Designing a nanobody against an archaeal acyltransferase

The target is an acyltransferase from Archaea, possibly a single domain of it: MVEDNVIIGGGVIILPDITIKENSVIAAGSIVTKDVPSDTVVSGFPAKFMMTRKEYEAKKKLFIESKQHKRNKP

The starting nanobody, numbered sequentially like the target, is: QVQLVESGGGLVQAGGSLRLSCAASGFIFGGAQMYWYRQAPGKEREWVAAIDWERGDPRYADSVKGRFTISRDNAKNTVYLQMNSLKPEDTAVYYCNVDQWGGGLPLASYWGQGTQVTVSA

Predicted complex (target, then binder):
């Protein structure tokens, strides 16, 4: 089961009978062996907690997102 | 694997300055982002400053703007945090964090063990 607003990177393997809860992120190349909690980023083999979804979005906005993220960050 | 070692923490009076260093060993990709976080006792860890590996473009939390300066030395794989006009509320353990990114996704995240900064009134 994959819930809403989930991001799954390339090459991810998800074992059967696993729920990927809402707003989670699975980094590329991960093997998911247990349910993924909502609002988390997981990575690895086996996939483990890396950061919260909130931290991921904040970090993405600092450098990864488009031109509007200069020096006006909150 | 990347290892991070912070140094430069200590005890300083309010209004004083400290310079923190974070030496990174291991392989860092061009998409890396380097961060300083801090955590005071009983509080959640909070972001302080960030700098990207390639461009050296700095970012700061509102609480430290104008007082703290993040910089890096590419040749030494080292990130610095110059902390001026220190206040008692800056007291915390300061952590260095390096994330490696690819295709808009975090690939790896590394943390140092932290260095204590104590600012007395």
């Amino acid at each position: 089961m994959v819930e809403d607003n989930v991001i799954i990177g390339g090459g991810v393997i998800i074992l059967p009978d696993i729920t990927i809860k809402e707003n989670s992120v699975i980094a590329a190349g991960s093997i998911v062996t247990k349910d993924v909690p909502s609002d988390t980023v997981v990575s690895g083999f086996p996939a483990k907690f890396m950061m919260t979804r909130k931290e991921y979005e904040a970090k993405k906005k600092l450098f990864i997102e488009s031109k509007q993220h200069k020096r006006n960050k909150p | 694997q990347v290892q991070l070692v912070e140094s430069g923490g200590g005890l300083v009076q309010a209004g004083g300055s400290l310079r923190l260093s974070c030496a990174a060993s291991g392989f860092i990709f061009g998409g890396a982002q380097m961060y300083w976080y801090r955590q005071a006792p009983g509080k959640e860890r909070e972001w302080v400053a960030a700098i990207d590996w390639e461009r050296g473009d700095p970012r700061y939390a509102d609480s430290v703007k104008g007082r703290f300066t993040i910089s890096r030395d590419n040749a030494k794989n080292t990130v610095y945090l110059q902390m001026n006009s220190l206040k008692p509320e800056d007291t915390a353990v300061y952590y260095c964090n390096v994330d490696q990114w690819g295709g808009g996704l975090p690939l790896a995240s590394y943390w140092g063990q932290g260095t204590q900064v104590t600012v007395s009134a």

All structures and binding outcomes here come from computation, not from measurement.

1. Is the binder predicted to bind more or less avidly with R to F at position 59, N to G at 97 and D to E at 99? Far less avidly, so the starting design stays. Its R59, in CDR2, lies against target L62 and F63, while N97 and D99, in CDR3, hold target K59 by a hydrogen bond and a salt bridge. The variant cannot be placed reliably. Disturbing both partners of that lysine is a plausible cause.

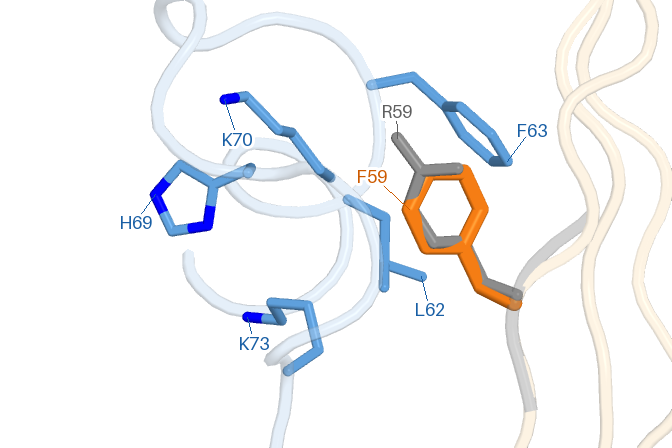
R to F at position 59, overlaid on the earlier pose, with the old side chain gray, the new one orange and target residues, including L62 and F63, blue. Dashes in these pictures mark polar contacts in a single prediction; the description keeps to bonds found in a majority of the models.

2. Are Y to E at position 35, I to L at 51 and L to F at 105 a predicted gain, loss or wash? A loss, and they are dropped. Binder Y35, in CDR1, rests against target K59, whereas binder I51 and L105 only graze the surface. No dependable pose emerges. Glutamate could in principle pair with lysine, but may poorly replace a ring lying along its hydrocarbon stem.

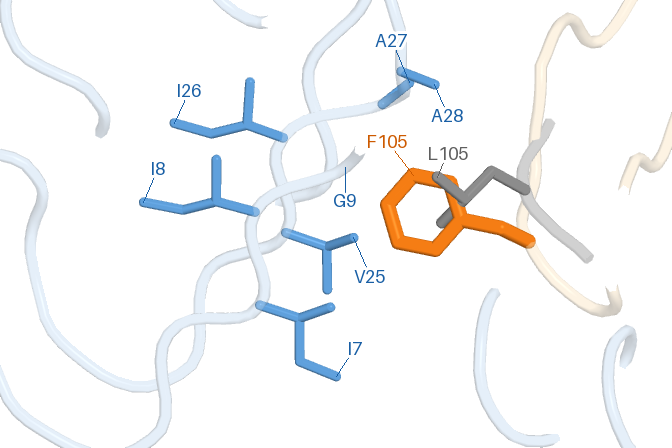
L to F at position 105, near target I7, V25 and A28.

3. Could you say whether R to F at position 59 with L to T at 107 is favorable for predicted binding? It is about neutral, so the running best stands. Binder F59 gives up arginine's hydrogen bond to the target L62 backbone and lies along target L62, E65 and S66. In CDR3, T107 gains a backbone hydrogen bond to target S43. Contacts elsewhere also come and go, and the trades appear to cancel.

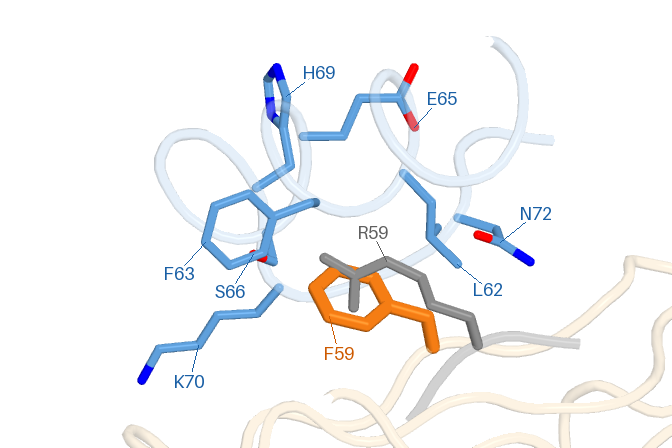
R to F at position 59, near target L62, E65 and S66.

4. Is predicted binding impaired by Y to G at position 35 and D to Y at 52? Yes, and neither is kept. Glycine removes the binder ring beside target K59, while tyrosine adds bulk where D52, in CDR2, meets target F63. Either a cavity or crowding could be responsible, but the variant's pose is too uncertain to tell.

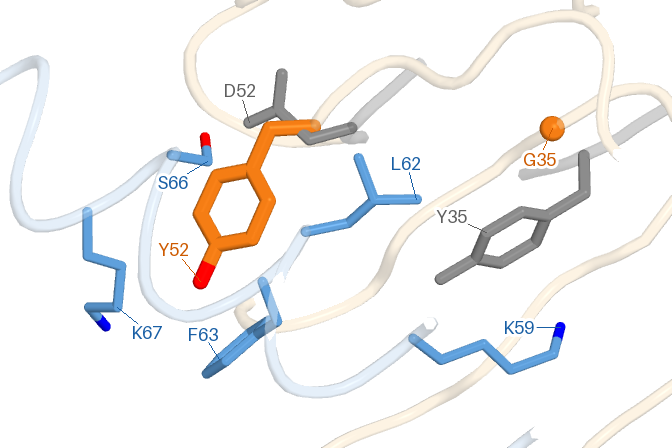
D to Y at position 52 and Y to G at 35, near target K59 and F63.

5. Do Q to F at position 33, R to F at 59 and D to T at 99 weaken or strengthen the modelled association? They strengthen it, giving a new running best. In CDR1, Q33 touches only target F63, but F33 spans L62, F63 and S66 on the target helix. Binder F59 joins it against L62 and S66, and T99 replaces the salt bridge to target K59 with a hydrogen bond. Among other shifts, binder D52 gains a hydrogen bond to target S66, and binder R45 loses its salt bridge to target E55. Aromatic cover of a hydrophobic helix face may explain the gain, though no mutation is isolated.

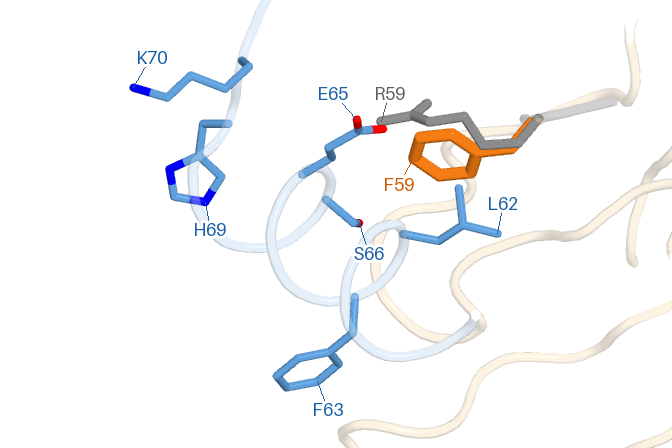
R to F at position 59, near target L62, F63 and S66.

6. With L to G at position 105 and L to M at 107, is the binder expected to bind more or less avidly than the running best? Less avidly, so both leucines stay. Binder L105, in CDR3, nestles against target I7 and Y56, while glycine makes no lasting contact, and its neighbor P106 loses target M51. Binder M107 keeps the backbone bond to target S43, which points to lost hydrophobic packing at 105 as the likelier cause.

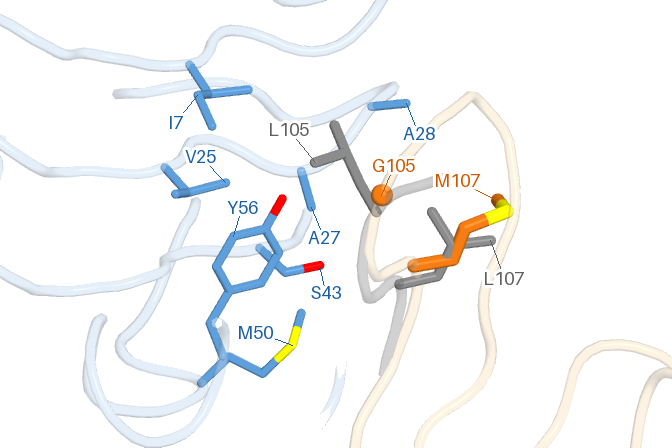
L to G at position 105 and L to M at 107, near target I7, S43 and Y56.

7. A quick check on T to W at position 99, W to V at 101 and S to D at 109: predicted gain, loss or wash? A large loss, and all are discarded. In the running best, T99 bonds to target K59, W101 spreads over target Y56, K59, K60 and F63, and S109 touches target M50. The variant has no trustworthy pose. Valine probably cannot cover so broad a patch, though bulk at 99 or charge at 109 may also hurt.

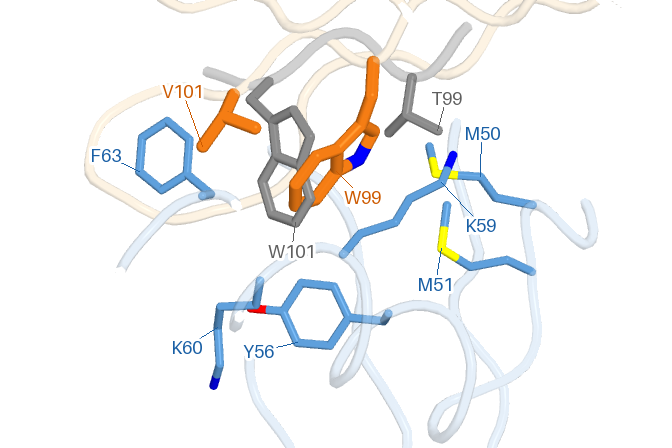
T to W at position 99 and W to V at 101, near target Y56, K59, K60 and F63.

8. Are Y to H at position 35 and S to P at 109 favorable for predicted binding? No, strongly unfavorable, and the running best is unchanged. The original residues touch target K59 and M50, respectively. Histidine offers a smaller ring and proline may bend CDR3, but without a reliable pose both explanations are conjecture.

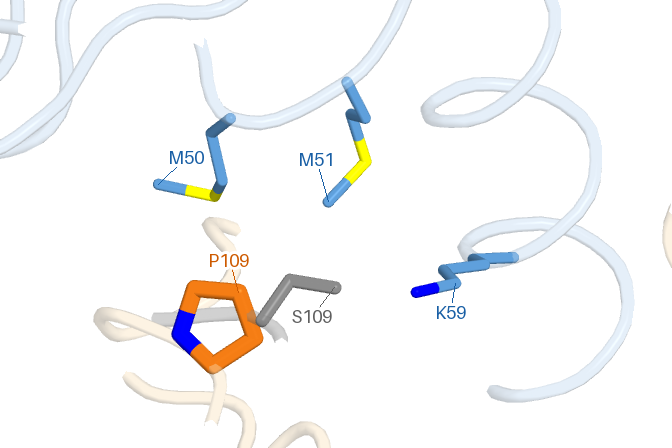
S to P at position 109, near target M50, M51 and K59.

9. Is modelled binding impaired by F to P at position 33, E to D at 54 and D to E at 57? Yes, severely, so none carries forward. Binder E54 and D57, in CDR2, have little or no target contact, and their replacements keep the charge. Suspicion therefore falls on removing the F33 ring from target L62, F63 and S66, although the variant's placement is unresolved.

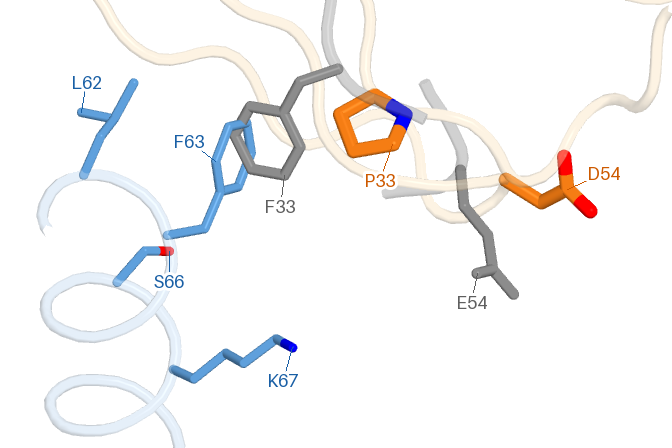
F to P at position 33 and E to D at 54, near target L62, F63 and S66.

10. Do D to P at position 52 and D to S at 57 weaken or strengthen the predicted association? They do neither appreciably, and are not adopted. Binder P52 forfeits a hydrogen bond to target S66 and a salt bridge to target K67, while binder S57 loses only a glancing touch. These polar contacts seem to add little, perhaps because water competes for them.

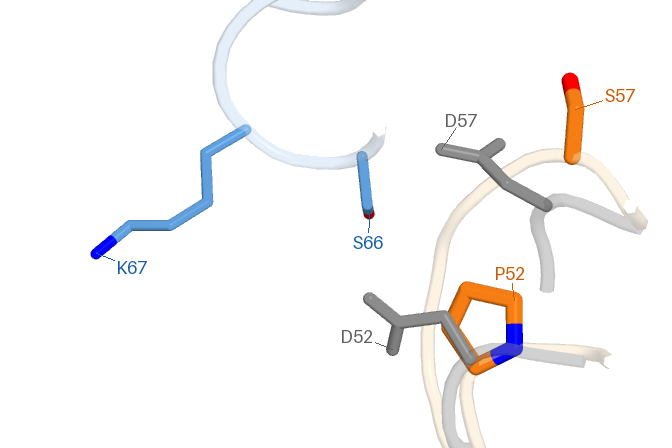
D to P at position 52 and D to S at 57, near target S66 and K67.

11. Is binding predicted to be more or less avid with F to D at position 59 and T to D at 99? Far less avid, and the pair is rejected. No convincing pose is found. Aspartate at binder position 99 pairs with target K59 in the starting design, so the likelier problem is at binder position 59, where a short, charged group replaces the ring covering target L62 and S66.

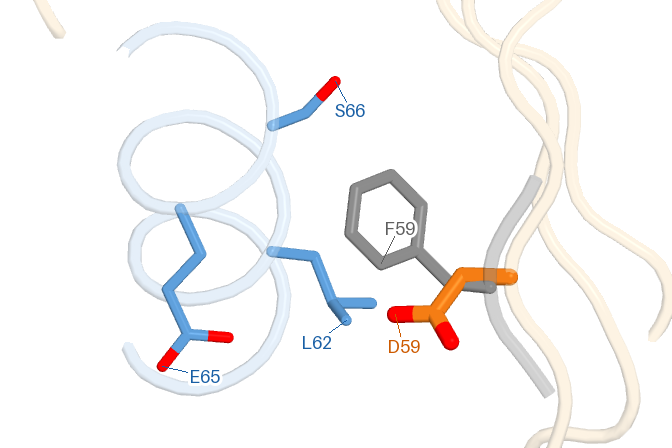
F to D at position 59, near target L62, E65 and S66.

12. Do F to K at position 33, R to T at 55 and D to Y at 57 make a computed gain, loss or wash? A heavy loss, leaving the running best in place. Lysine puts a charge where binder F33 meets hydrophobic target L62 and F63. Threonine may be too short to reach target H69, which R55 in CDR2 hydrogen-bonds. Binder D57 only brushes target S66. With the new pose uncertain, the three effects cannot be separated.

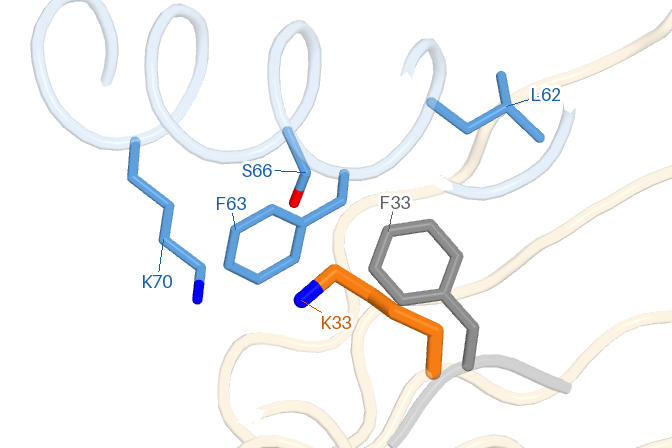
F to K at position 33, near target L62, F63 and S66.

13. Could you say whether D to Y at position 57 with L to T at 107 is favorable for predicted binding? Yes, and this becomes the running best. Binder Y57 now leans on target H69, T107 keeps the backbone bond to target S43, and T99 adds packing against target K59. The new ring-to-ring contact is a plausible source of the gain, though the mutations arrive together. It also suggests that Y57 is not the main trouble in round 12.

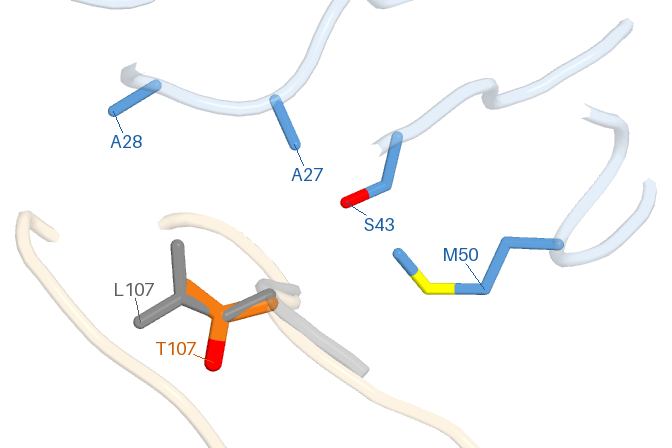
L to T at position 107, near target S43 and M50.

14. Is predicted binding impaired by D to Y at position 52 and T to V at 99? Yes, and both are set aside. Binder Y52 still touches target S66, and V99 touches target M51 and K59, but each loses a hydrogen bond. Since round 10 tolerates losing the bond at 52, the missing hydroxyl at 99 or tyrosine's bulk seems more likely to matter.

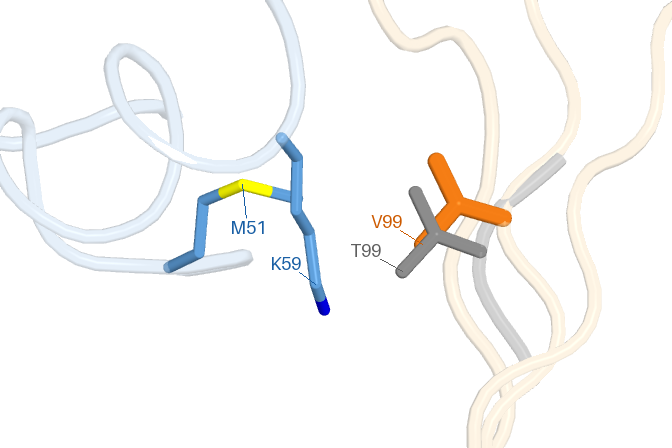
T to V at position 99, near target M51 and K59.

15. Do F to Y at position 33 and Y to P at 57 weaken or strengthen the modelled association? They weaken it greatly, so the running best holds. Binder Y33 gains a hydrogen bond to target S66 but leaves target L62. Binder P57 still touches target H69, and D52 gains a salt bridge to target K70 while losing its packing on S66. The new polar contacts apparently cannot offset lost packing or a loop constrained by proline.

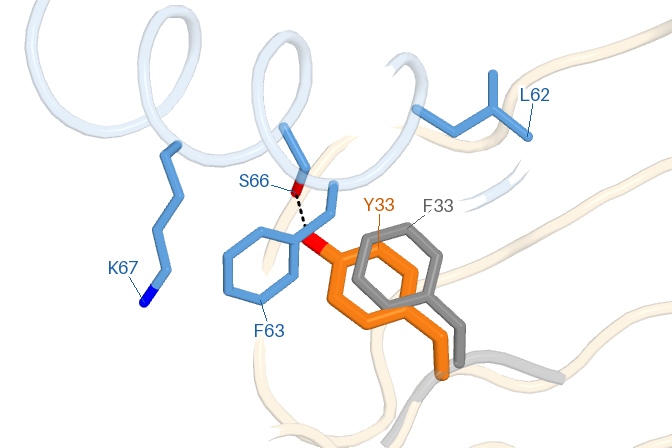
F to Y at position 33, near target L62, F63 and S66.

16. With A to S at position 32 and P to T at 58, is the binder expected to bind more or less avidly? More avidly, and both are kept. Neither position holds a steady target contact before or after, so the contacts do not explain this result. An indirect effect on the neighboring binder rings at 33, 57 and 59 is possible.

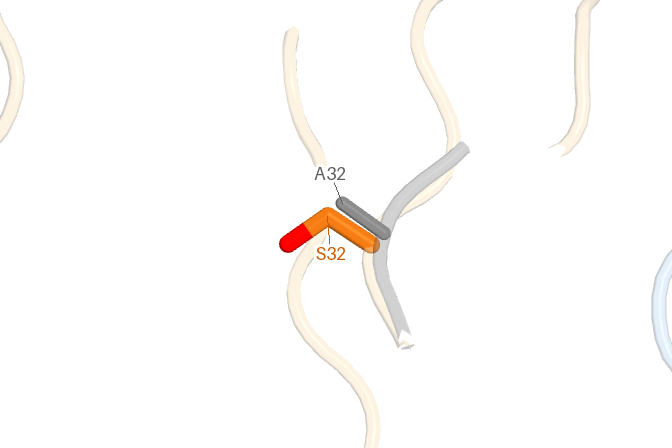
A to S at position 32, with no target residue close enough to draw.

The best design overall combines the mutations of rounds 5, 13 and 16. It has a confidently modelled interface and is predicted to bind far better than the start: QVQLVESGGGLVQAGGSLRLSCAASGFIFGGSFMYWYRQAPGKEREWVAAIDWERGYTFYADSVKGRFTISRDNAKNTVYLQMNSLKPEDTAVYYCNVTQWGGGLPTASYWGQGTQVTVSA

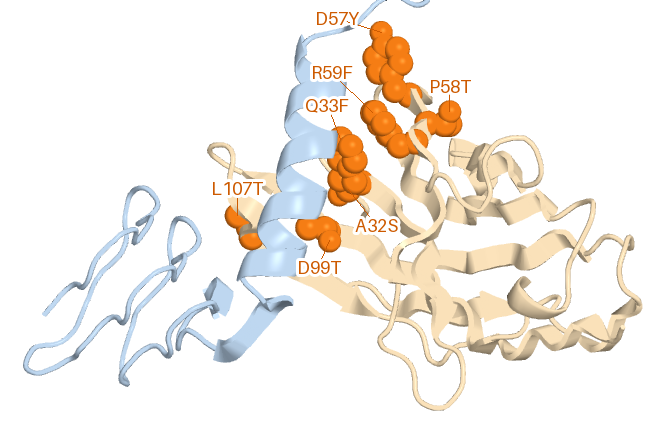
The final complex, with the target pale blue, the binder pale orange and side chains that differ from the start as orange spheres.

The predictions favor a binder that covers the target helix with aromatic side chains: F33 on target L62, F63 and S66, F59 and framework W47 on target L62, and W101 across target K59, K60 and F63. Binder Y57 and R55 extend this cover to target H69. Around target K59, they favor rings at binder Y35 and Y37, with small hydrogen-bonding partners at N97 and T99. Further along CDR3, hydrophobic L105 and P106 cover target I7, V25, M50, M51 and Y56, while binder position 107 holds target S43 through a backbone bond that several side chains support.

The predictions argue against charge, proline or an added hydroxyl at binder position 33, aspartate at 59, tyrosine at 52, nonpolar residues at 99, and smaller side chains at 35, 101 or 105. Each of these warnings is inferred from mutations tested in combination.